# Substitutions in a nanobody directed at a DUF1569 protein

The starting design was a 124-residue nanobody (VHH), modelled with its CDR3 running alongside a strand of the target, a DUF1569 domain-containing protein from Flavobacteriaceae. All structures and binding effects described here were computed, not measured.

Target sequence: MPYPSIFEVATLAENKKRLDQLTPKTSPLWGKMSSAQMLAHLNKTYDTSRGKIRIEMDPFMHFFIKTFLKKTIVGNKPYPKNAKTNPYYLVTEIKDFEEEKSKLLQNMQWAFEKGSDYFEGRLTRSFGHLTAKEWSNLFQKHLDHHFQQFGV

Starting nanobody: QVQLQQSGGGLVQAGGSLRLSCAASGRTSFFDLMGWFRQAPGKEREFVGGISGNDDSTTYADSVRGRFTISRDDAKATVYLQMNSLKPEDTAVYYCATDGVRPTDTKVRLDLIWGQGTQVTVSS

A model of the two together, with the target as the first chain:
């Protein structure tokens, strides 16, 4: 089942609606993150894409990730339900819910305003060049997975 | 803190078979990825094949496709490399590897964790 494009206004509106259902006290259906930690975790994906978090890896690890993880991350299938938290986005410290929510709203708006032409062919450190569809799947699948984790 | 212990290997004539084992202990990797690499004398280490624990998909280098098979035994936390139709050019030290991650606030270091290596020698 294909994911909706993050570059469409309806997708942005639905994601904002889901985000507005979260509170600082919303508990996950699985895992141990607080809602604020989950939002911070999502924001790290945007930070990486915007160059704010540097990923370092040896060439063998890079090959491993491209060979085995790329399709899972940017493909049309959802993450496995029991998938572990992606370790390079791990958040363990206490986070401010309202601050992280505001950042996520800004990040979602940023990606939408940049549009598909901006993303088409852009290089990632982890997966090489991605199409606009693959970029949309990267962001949308991650949002959807963690929104489901928290029942929204 | 994942530790990988390799076993198997040895000397075999061309056309023969060997099975290598890689047993994991300690904490599991975050990606549940396990792979085999090899390094012949004077050459760079190269990918042989790998398996993803997320969907059990496998991938093999072209030079071994159809001859080598990777399998898992989850009860023993062990991954196997079955090597059939061995050729002298398969002679190498074989390494298993899994993912490791060391995140910080502003950067993430991703490196493989390696087993100790197992010599495979294929005679003519």
């Amino acid at each position: 089942m294909p994911y909706p494009s993050i570059f469409e206004v309806a997708t942005l509106a639905e994601n904002k609606k889901r985000l507005d259902q979260l509170t600082p006290k919303t508990s996950p259906l699985w895992g141990k993150m607080s809602s604020a930690q989950m939002l911070a975790h999502l924001n790290k994906t945007y930070d990486t894409s915007r160059g704010k978090i540097r990923i370092e890896m040896d060439p063998f690890m890079h090959f491993f990730i491209k060979t085995f993880l790329k399709k899972t991350i940017v493909g049309n299938k959802p993450y496995p339900k029991n998938a572990k938290t992606n370790p390079y986005y791990l958040v363990t410290e206490i986070k401010d819910f309202e601050e992280e929510k505001s950042k996520l709203l800004q990040n979602m708006q940023w990606a939408f305003e940049k549009g598909s032409d901006y993303f088409e062919g852009r290089l990632t450190r982890s997966f090489g060049h991605l199409t606009a569809k693959e970029w949309s799947n990267l962001f949308q699948k991650h949002l959807d997975h963690h929104f489901q984790q928290f029942g929204v | 803190q994942v530790q990988l212990q390799q076993s198997g290997g040895g000397l075999v004539q061309a056309g023969g078979s060997l099975r290598l084992s890689c047993a994991a202990s300690g904490r599991t990797s975050f990606f549940d990825l396990m792979g085999w690499f090899r390094q012949a004398p004077g050459k760079e280490r190269e990918f042989v094949g790998g398996i993803s624990g997320n969907d059990d998909s496998t991938t093999y280098a072209d030079s071994v496709r159809g001859r080598f098979t990777i399998s898992r035994d989850d009860a023993k936390a062990t991954v196997y490399l079955q090597m059939n139709s061995l050729k002298p050019e398969d002679t190498a030290v074989y390494y298993c590897a899994t993912d490791g991650v060391r995140p910080t606030d502003t950067k993430v270091r991703l490196d493989l964790i390696w087993g100790q290596g197992t010599q495979v020698t294929v005679s003519s």

Numbering is sequential along each chain and follows no antibody scheme. Binder Thr106, Val108, Leu110 and Leu112 made backbone hydrogen bonds along target Arg54, Glu56 and Asp58. Binder Leu33, Phe37, Phe47, Leu112 and Trp114 covered a hydrophobic helical surface that included target Phe60, Met61, Phe64 and Phe68. CDR1 also reached the target segment from Lys84 to Pro87.

## Trial 1: p.Met34Asp + p.Leu110Ile

These substitutions compromised predicted affinity, and the starting sequence remained the working design. Binder Leu110 had rested on target Met57 and Met61, whereas Met34 only grazed the target. The variant could not be placed reliably, so its contacts were unknown. Position 34 usually faces a nanobody's core, where a charge may be disruptive.

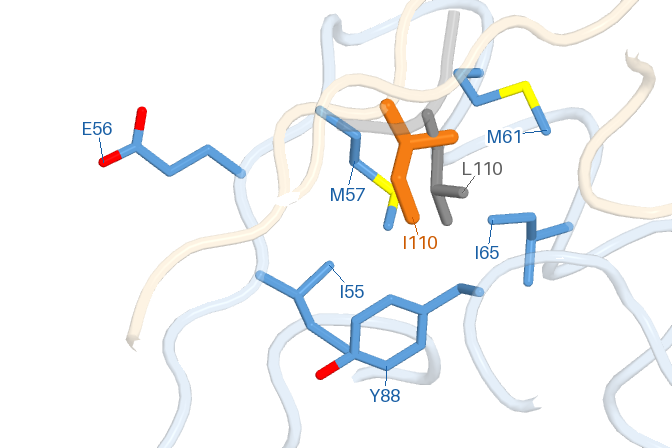
The p.Leu110Ile site, with the old side chain gray, the new one orange, and target residues including Met57 and Met61 blue. In every panel, a dashed line is a polar contact in that particular model; only those that persist from model to model count as bonds in the text.

## Trial 2: p.Asp32Gln + p.Leu110Met

After these substitutions, the binder was predicted to hold the target more tightly than the working design, and both were kept. Binder Asp32 had lacked a stable partner, but Gln32 met target Thr85 and Asn86, hydrogen-bonding to the latter's backbone. Met110 retained leucine's contacts and added target Ile55 and Ile65, suggesting that a longer, flexible chain suited this hydrophobic site. Either change could have supplied the gain.

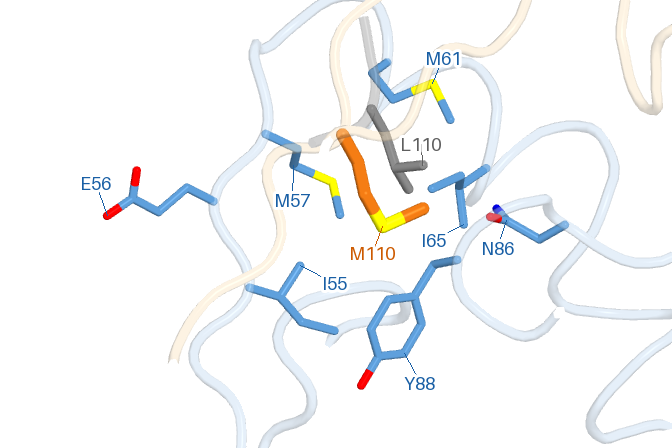
The p.Leu110Met site among target Ile55, Met57, Met61 and Ile65.

## Trial 3: p.Phe31Ile + p.Leu33Ile

The binder received two isoleucines in CDR1. Its modelled grip tightened, and both were carried forward. Position 33 still lay against target Phe64, Phe68 and Leu69, while position 31 only brushed target Lys84 before and after. These contacts did not explain the gain, although a new salt bridge from binder Asp74 to target Lys84 may have contributed.

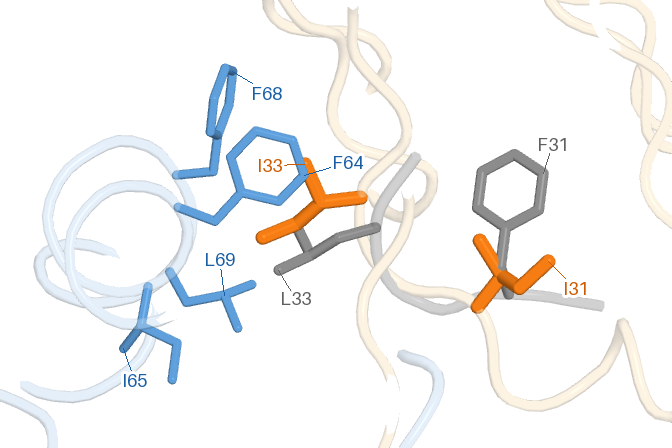
The p.Phe31Ile + p.Leu33Ile sites with target Phe64, Ile65, Phe68 and Leu69.

## Trial 4: p.Ser29Thr + p.Leu112Asn

In the predictions, this variant looked like a far worse binder than the working design, and it was dropped. Binder position 29 stayed peripheral. Asn112 took leucine's place among target Phe60, Met61 and Phe64 and added a hydrogen bond to the Met61 backbone. Burying a polar amide there probably cost more than that bond returned.

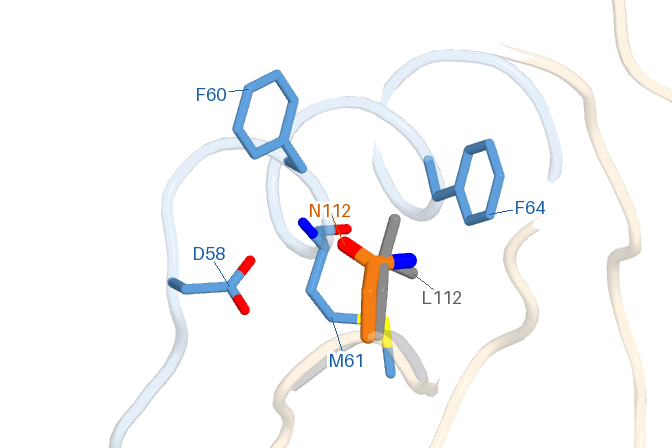
The p.Leu112Asn site with target Asp58, Phe60, Met61 and Phe64.

## Trial 5: p.Phe30Arg + p.Ala97Tyr

With this pair, the complex was expected to form far less readily, and neither change was kept. Binder Phe30 had covered target Pro87 and Leu90, and Ala97 had scarcely reached target Phe64. No dependable model of the new complex emerged, so lost hydrophobic packing and crowding by tyrosine remained conjectures.

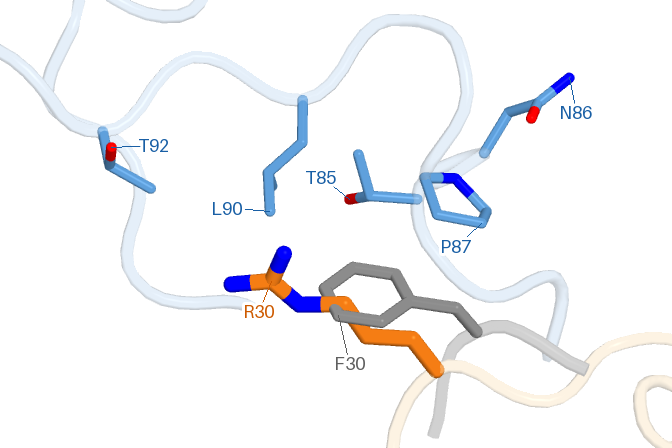
The p.Phe30Arg site near target Pro87 and Leu90.

## Trial 6: p.Thr98Asn + p.Gly100Ser

These substitutions reduced computed affinity and were discarded. Binder position 98 lost its faint contact with target Phe64, and position 100 stayed at the margin of target Met61. Elsewhere, binder Asn54 lost a hydrogen bond to the target Lys84 backbone, so the effect may have been indirect, through loop shape.

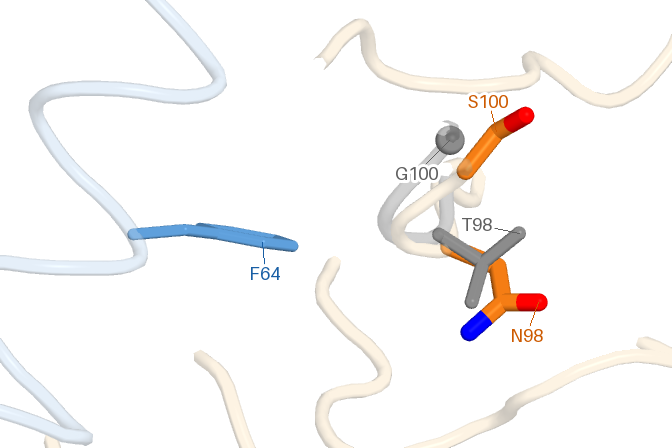
The p.Thr98Asn + p.Gly100Ser sites with target Phe64.

## Trial 7: p.Pro103Tyr + p.Asp105Glu

After these changes, the binder was predicted to hold on more tightly, and it became the working design. Binder Pro103 had touched only target Tyr88, whereas Tyr103 also covered Pro87, plausibly because aromatic rings stack well on proline. Glu105 made a hydrogen bond from its backbone to target Tyr88, where Asp105 had no lasting contact.

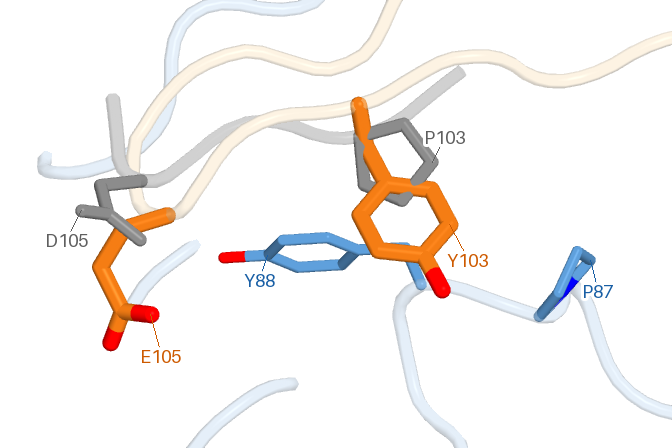
The p.Pro103Tyr + p.Asp105Glu sites with target Pro87 and Tyr88.

## Trial 8: p.Ser29Asp + p.Tyr103Pro

The binder gained Asp29 and returned to Pro103. Its predicted grip loosened, so Ser29 and Tyr103 stayed. Position 29 still hardly met target Lys84. Proline reached both target Pro87 and Tyr88 this time, but binder Glu105 and Thr106 lost their backbone hydrogen bonds to the target, suggesting that tyrosine helped position the loop.

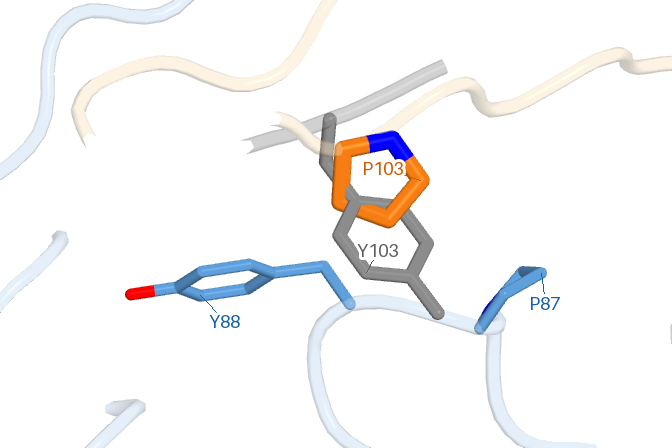
The p.Tyr103Pro site with target Pro87 and Tyr88.

## Trial 9: p.Gly50Asp + p.Lys107Arg

This variant was modelled as a far worse binder than the working design and was set aside. Binder Gly50 had left room beside target Phe68, whereas Asp50 pressed a carboxylate against that ring and target Phe64. Unlike the lightly engaged lysine, Arg107 lay against the similarly charged target Arg54. Both charge burial and repulsion were plausible costs.

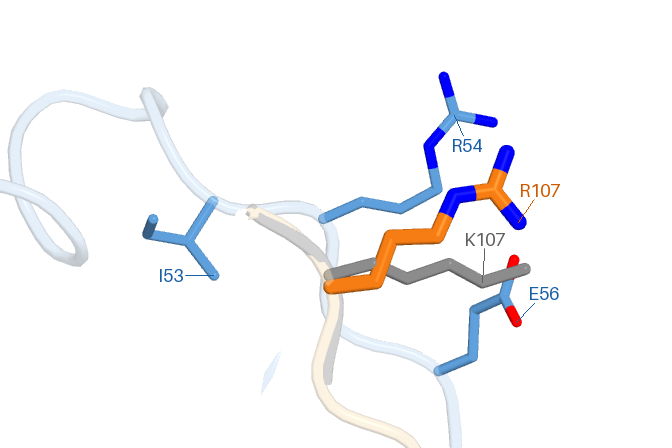
The p.Lys107Arg site with target Ile53, Arg54 and Glu56.

## Trial 10: p.Gly35Ala + p.Leu112Met

Upon these substitutions, the complex was predicted to form less readily, and the working design stood. Binder Met112 kept leucine's partners. Ala35 met target Phe64 more fully than glycine had, while binder Phe47 lost that contact, so even an added methyl group may have disturbed the fit.

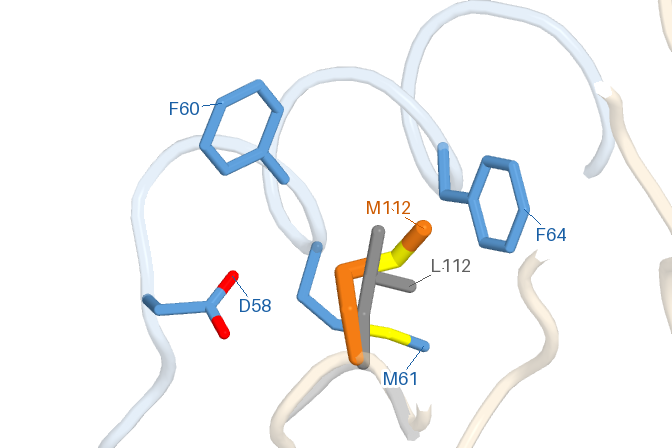
The p.Leu112Met site with target Asp58, Phe60, Met61 and Phe64.

## Trial 11: p.Gln32Asn + p.Asp111Ser

This pair severely compromised predicted affinity and was rejected. Binder Gln32 had lain against target Leu69, Lys84 and Thr85, but the shorter Asn32 only skimmed Lys84. Binder Asp111 had hydrogen-bonded to the backbone of target Asp58 despite their like charges. Serine removed both repulsion and bond, apparently a poor exchange alongside the shortened amide.

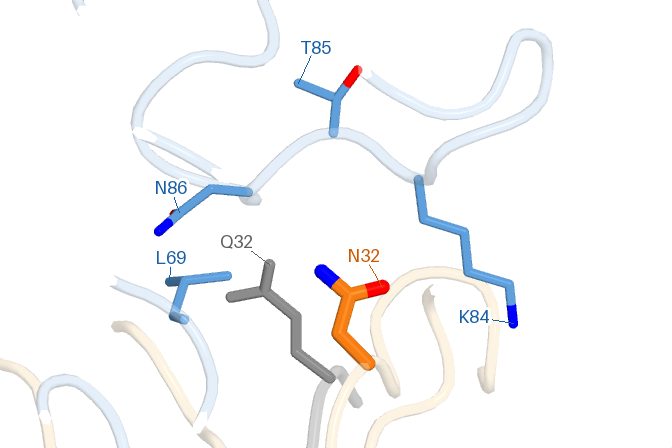
The p.Gln32Asn site with target Leu69, Lys84, Thr85 and Asn86.

## Trial 12: p.Asp99Ile + p.Val101Ile

After these substitutions, the binder was expected to hold on far more loosely, and neither was retained. Binder Ile99 added target Phe64 to aspartate's contact with Met61, but Ile101 largely lost valine's packing against target Asn86 and Pro87. Binder Phe30 also left target Pro87 and Leu90, suggesting that the extra bulk displaced neighbouring loops.

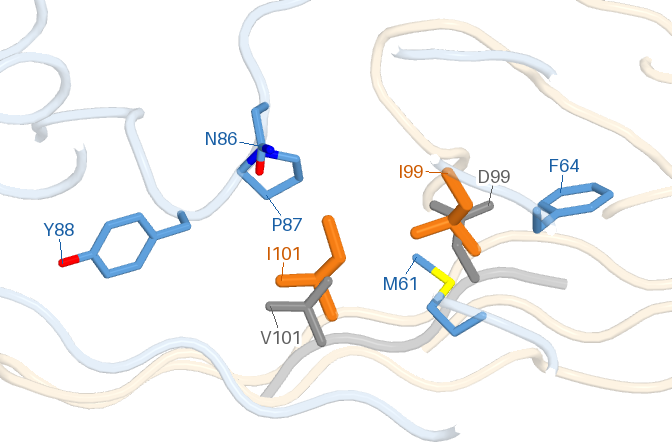
The p.Asp99Ile + p.Val101Ile sites with target Met61, Phe64, Asn86 and Pro87.

## Trial 13: p.Met110Gly + p.Asp111Arg

The binder was altered at adjacent CDR3 positions. Its computed grip loosened greatly, and the variant was dropped. Gly110 preserved the backbone pairing but had no side chain to cover target Met57, Met61 and Ile65. Arg111 touched target Asp58 without forming a salt bridge, and binder positions 111 and 112 both lost hydrogen bonds to it. Opposite charges apparently could not offset these losses.

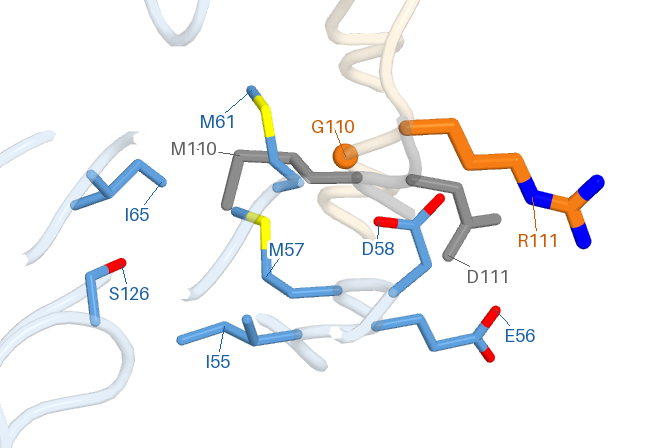
The p.Met110Gly + p.Asp111Arg sites with target Met57, Asp58, Met61 and Ile65.

## Trial 14: p.Thr98Gly + p.Leu112Phe

As modelled, this variant looked like a worse binder than the working design, and it was not adopted. Binder position 98 remained marginal. Phe112 kept leucine's hydrophobic partners, but binder residues 110 to 112 all lost their hydrogen bonds to target Asp58. The larger ring, or flexibility from glycine, may have shifted this segment.

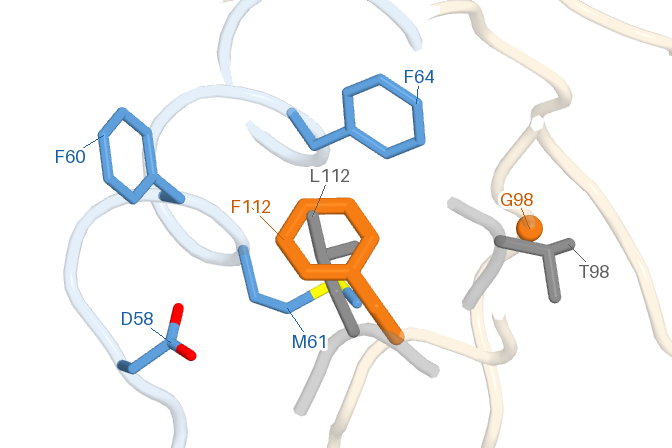
The p.Thr98Gly + p.Leu112Phe sites with target Asp58, Phe60, Met61 and Phe64.

## Trial 15: p.Gln32Asn + p.Leu112Pro

With these changes, the complex was predicted to form far less readily, and both were discarded. Binder Pro112, which has no backbone NH, lost the hydrogen bond to target Asp58, as well as the packing against Phe60 and Phe64. Of glutamine's partners, Asn32 kept only target Leu69. Both losses probably mattered.

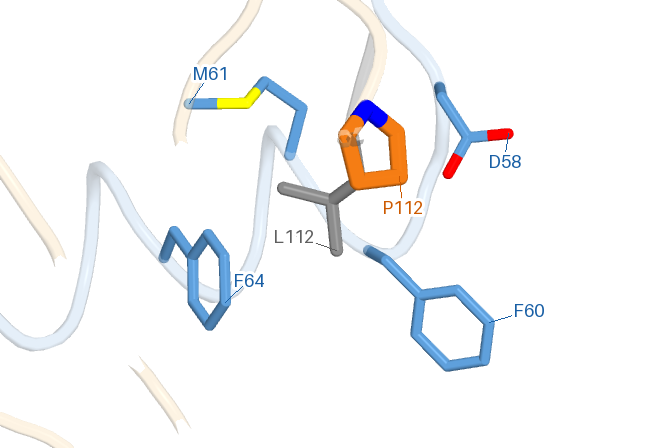
The p.Leu112Pro site with target Asp58, Phe60, Met61 and Phe64.

## Trial 16: p.Gly50Ser + p.Glu105Asp

These substitutions lowered predicted affinity, leaving the working design unchanged. Binder Asp105 lacked the backbone hydrogen bond that Glu105 had made to target Tyr88. Ser50 met target Phe64, while binder Phe47 and Thr59 lost target Phe64 and Thr67, respectively. Like aspartate earlier, serine may have filled space that glycine left for the helix.

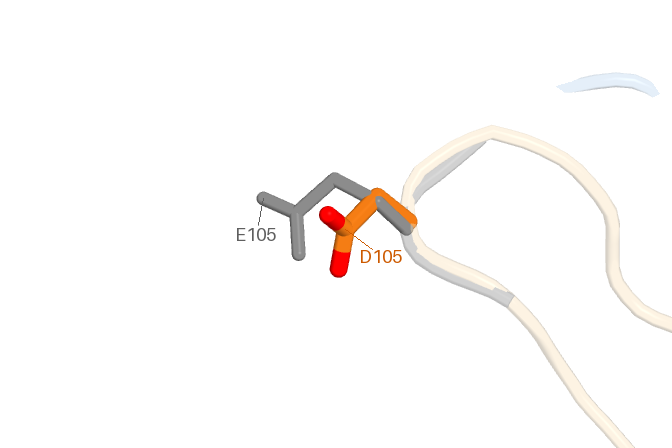
The p.Glu105Asp site, with no target residue near enough to be drawn.

## Trial 17: p.Lys107Tyr + p.Val108Ile

After these substitutions, the binder was predicted to hold on more tightly than the working design, and both were kept. Where lysine had made only glancing contact, Tyr107 lay against target Arg54 and hydrogen-bonded to target Glu56. Ile108 kept valine's backbone pairing and contact with target Tyr88 while adding Ile53 and Ile55. Together they appeared to match the strand's charged and hydrophobic faces.

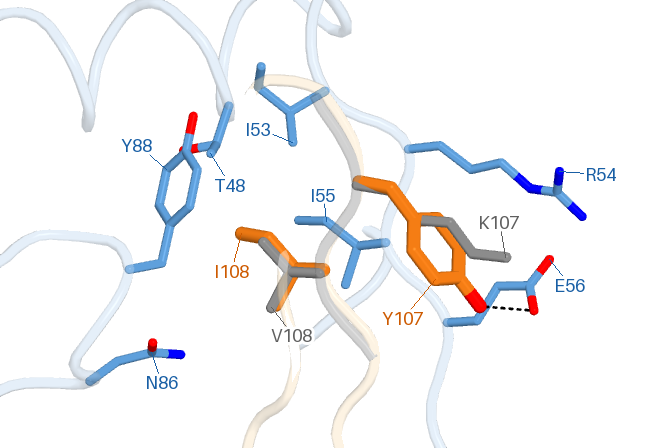
The p.Lys107Tyr + p.Val108Ile sites with target Ile53, Arg54, Ile55, Glu56 and Tyr88.

## The final design

The best design came from trial 17 and was predicted to bind far better than the start. It carried p.Phe31Ile + p.Asp32Gln + p.Leu33Ile + p.Pro103Tyr + p.Asp105Glu + p.Lys107Tyr + p.Val108Ile + p.Leu110Met.

Final nanobody: QVQLQQSGGGLVQAGGSLRLSCAASGRTSFIQIMGWFRQAPGKEREFVGGISGNDDSTTYADSVRGRFTISRDDAKATVYLQMNSLKPEDTAVYYCATDGVRYTETYIRMDLIWGQGTQVTVSS

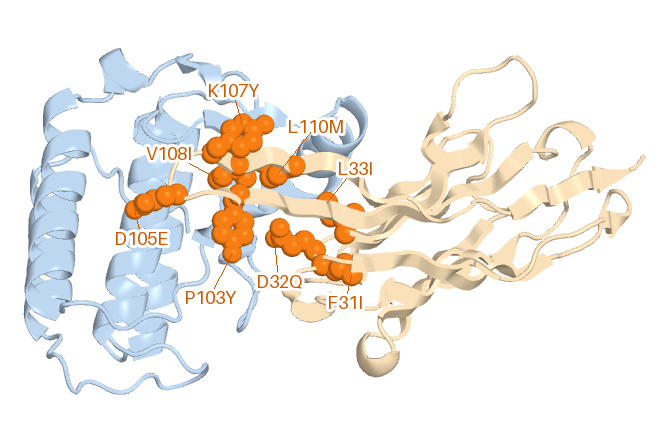
The final complex, with the target pale blue, the binder pale orange and side chains that differ from the start as orange spheres.

## What the target favored

Because substitutions came in pairs, preferences at single positions remained inferences. The predictions favored a CDR3 whose residues 106 to 112 hydrogen-bonded along target Arg54 to Asp58. The preferred binder side chains there were a neutral, hydrogen-bonding aromatic at 107, isoleucine at 108, a long, flexible hydrophobe at 110 and aspartate at 111. Leucine suited 112, where variants carrying asparagine, methionine, phenylalanine or proline all fared worse.

Against the target's aromatic helix, the favored binder presented hydrophobic Ile33, Phe37, Phe47 and Trp114, with glycines at 35 and 50 leaving room. Along target Lys84 to Leu90, it used aromatic rings at 30 and 103, a compact valine at 101, and the longer polar residues Gln32 and Glu105.

The predictions argued against placing polar groups on the target's phenylalanines, putting positive charge beside target Arg54, adding bulk around binder positions 97 to 101, or disturbing the backbone hydrogen bonds of CDR3.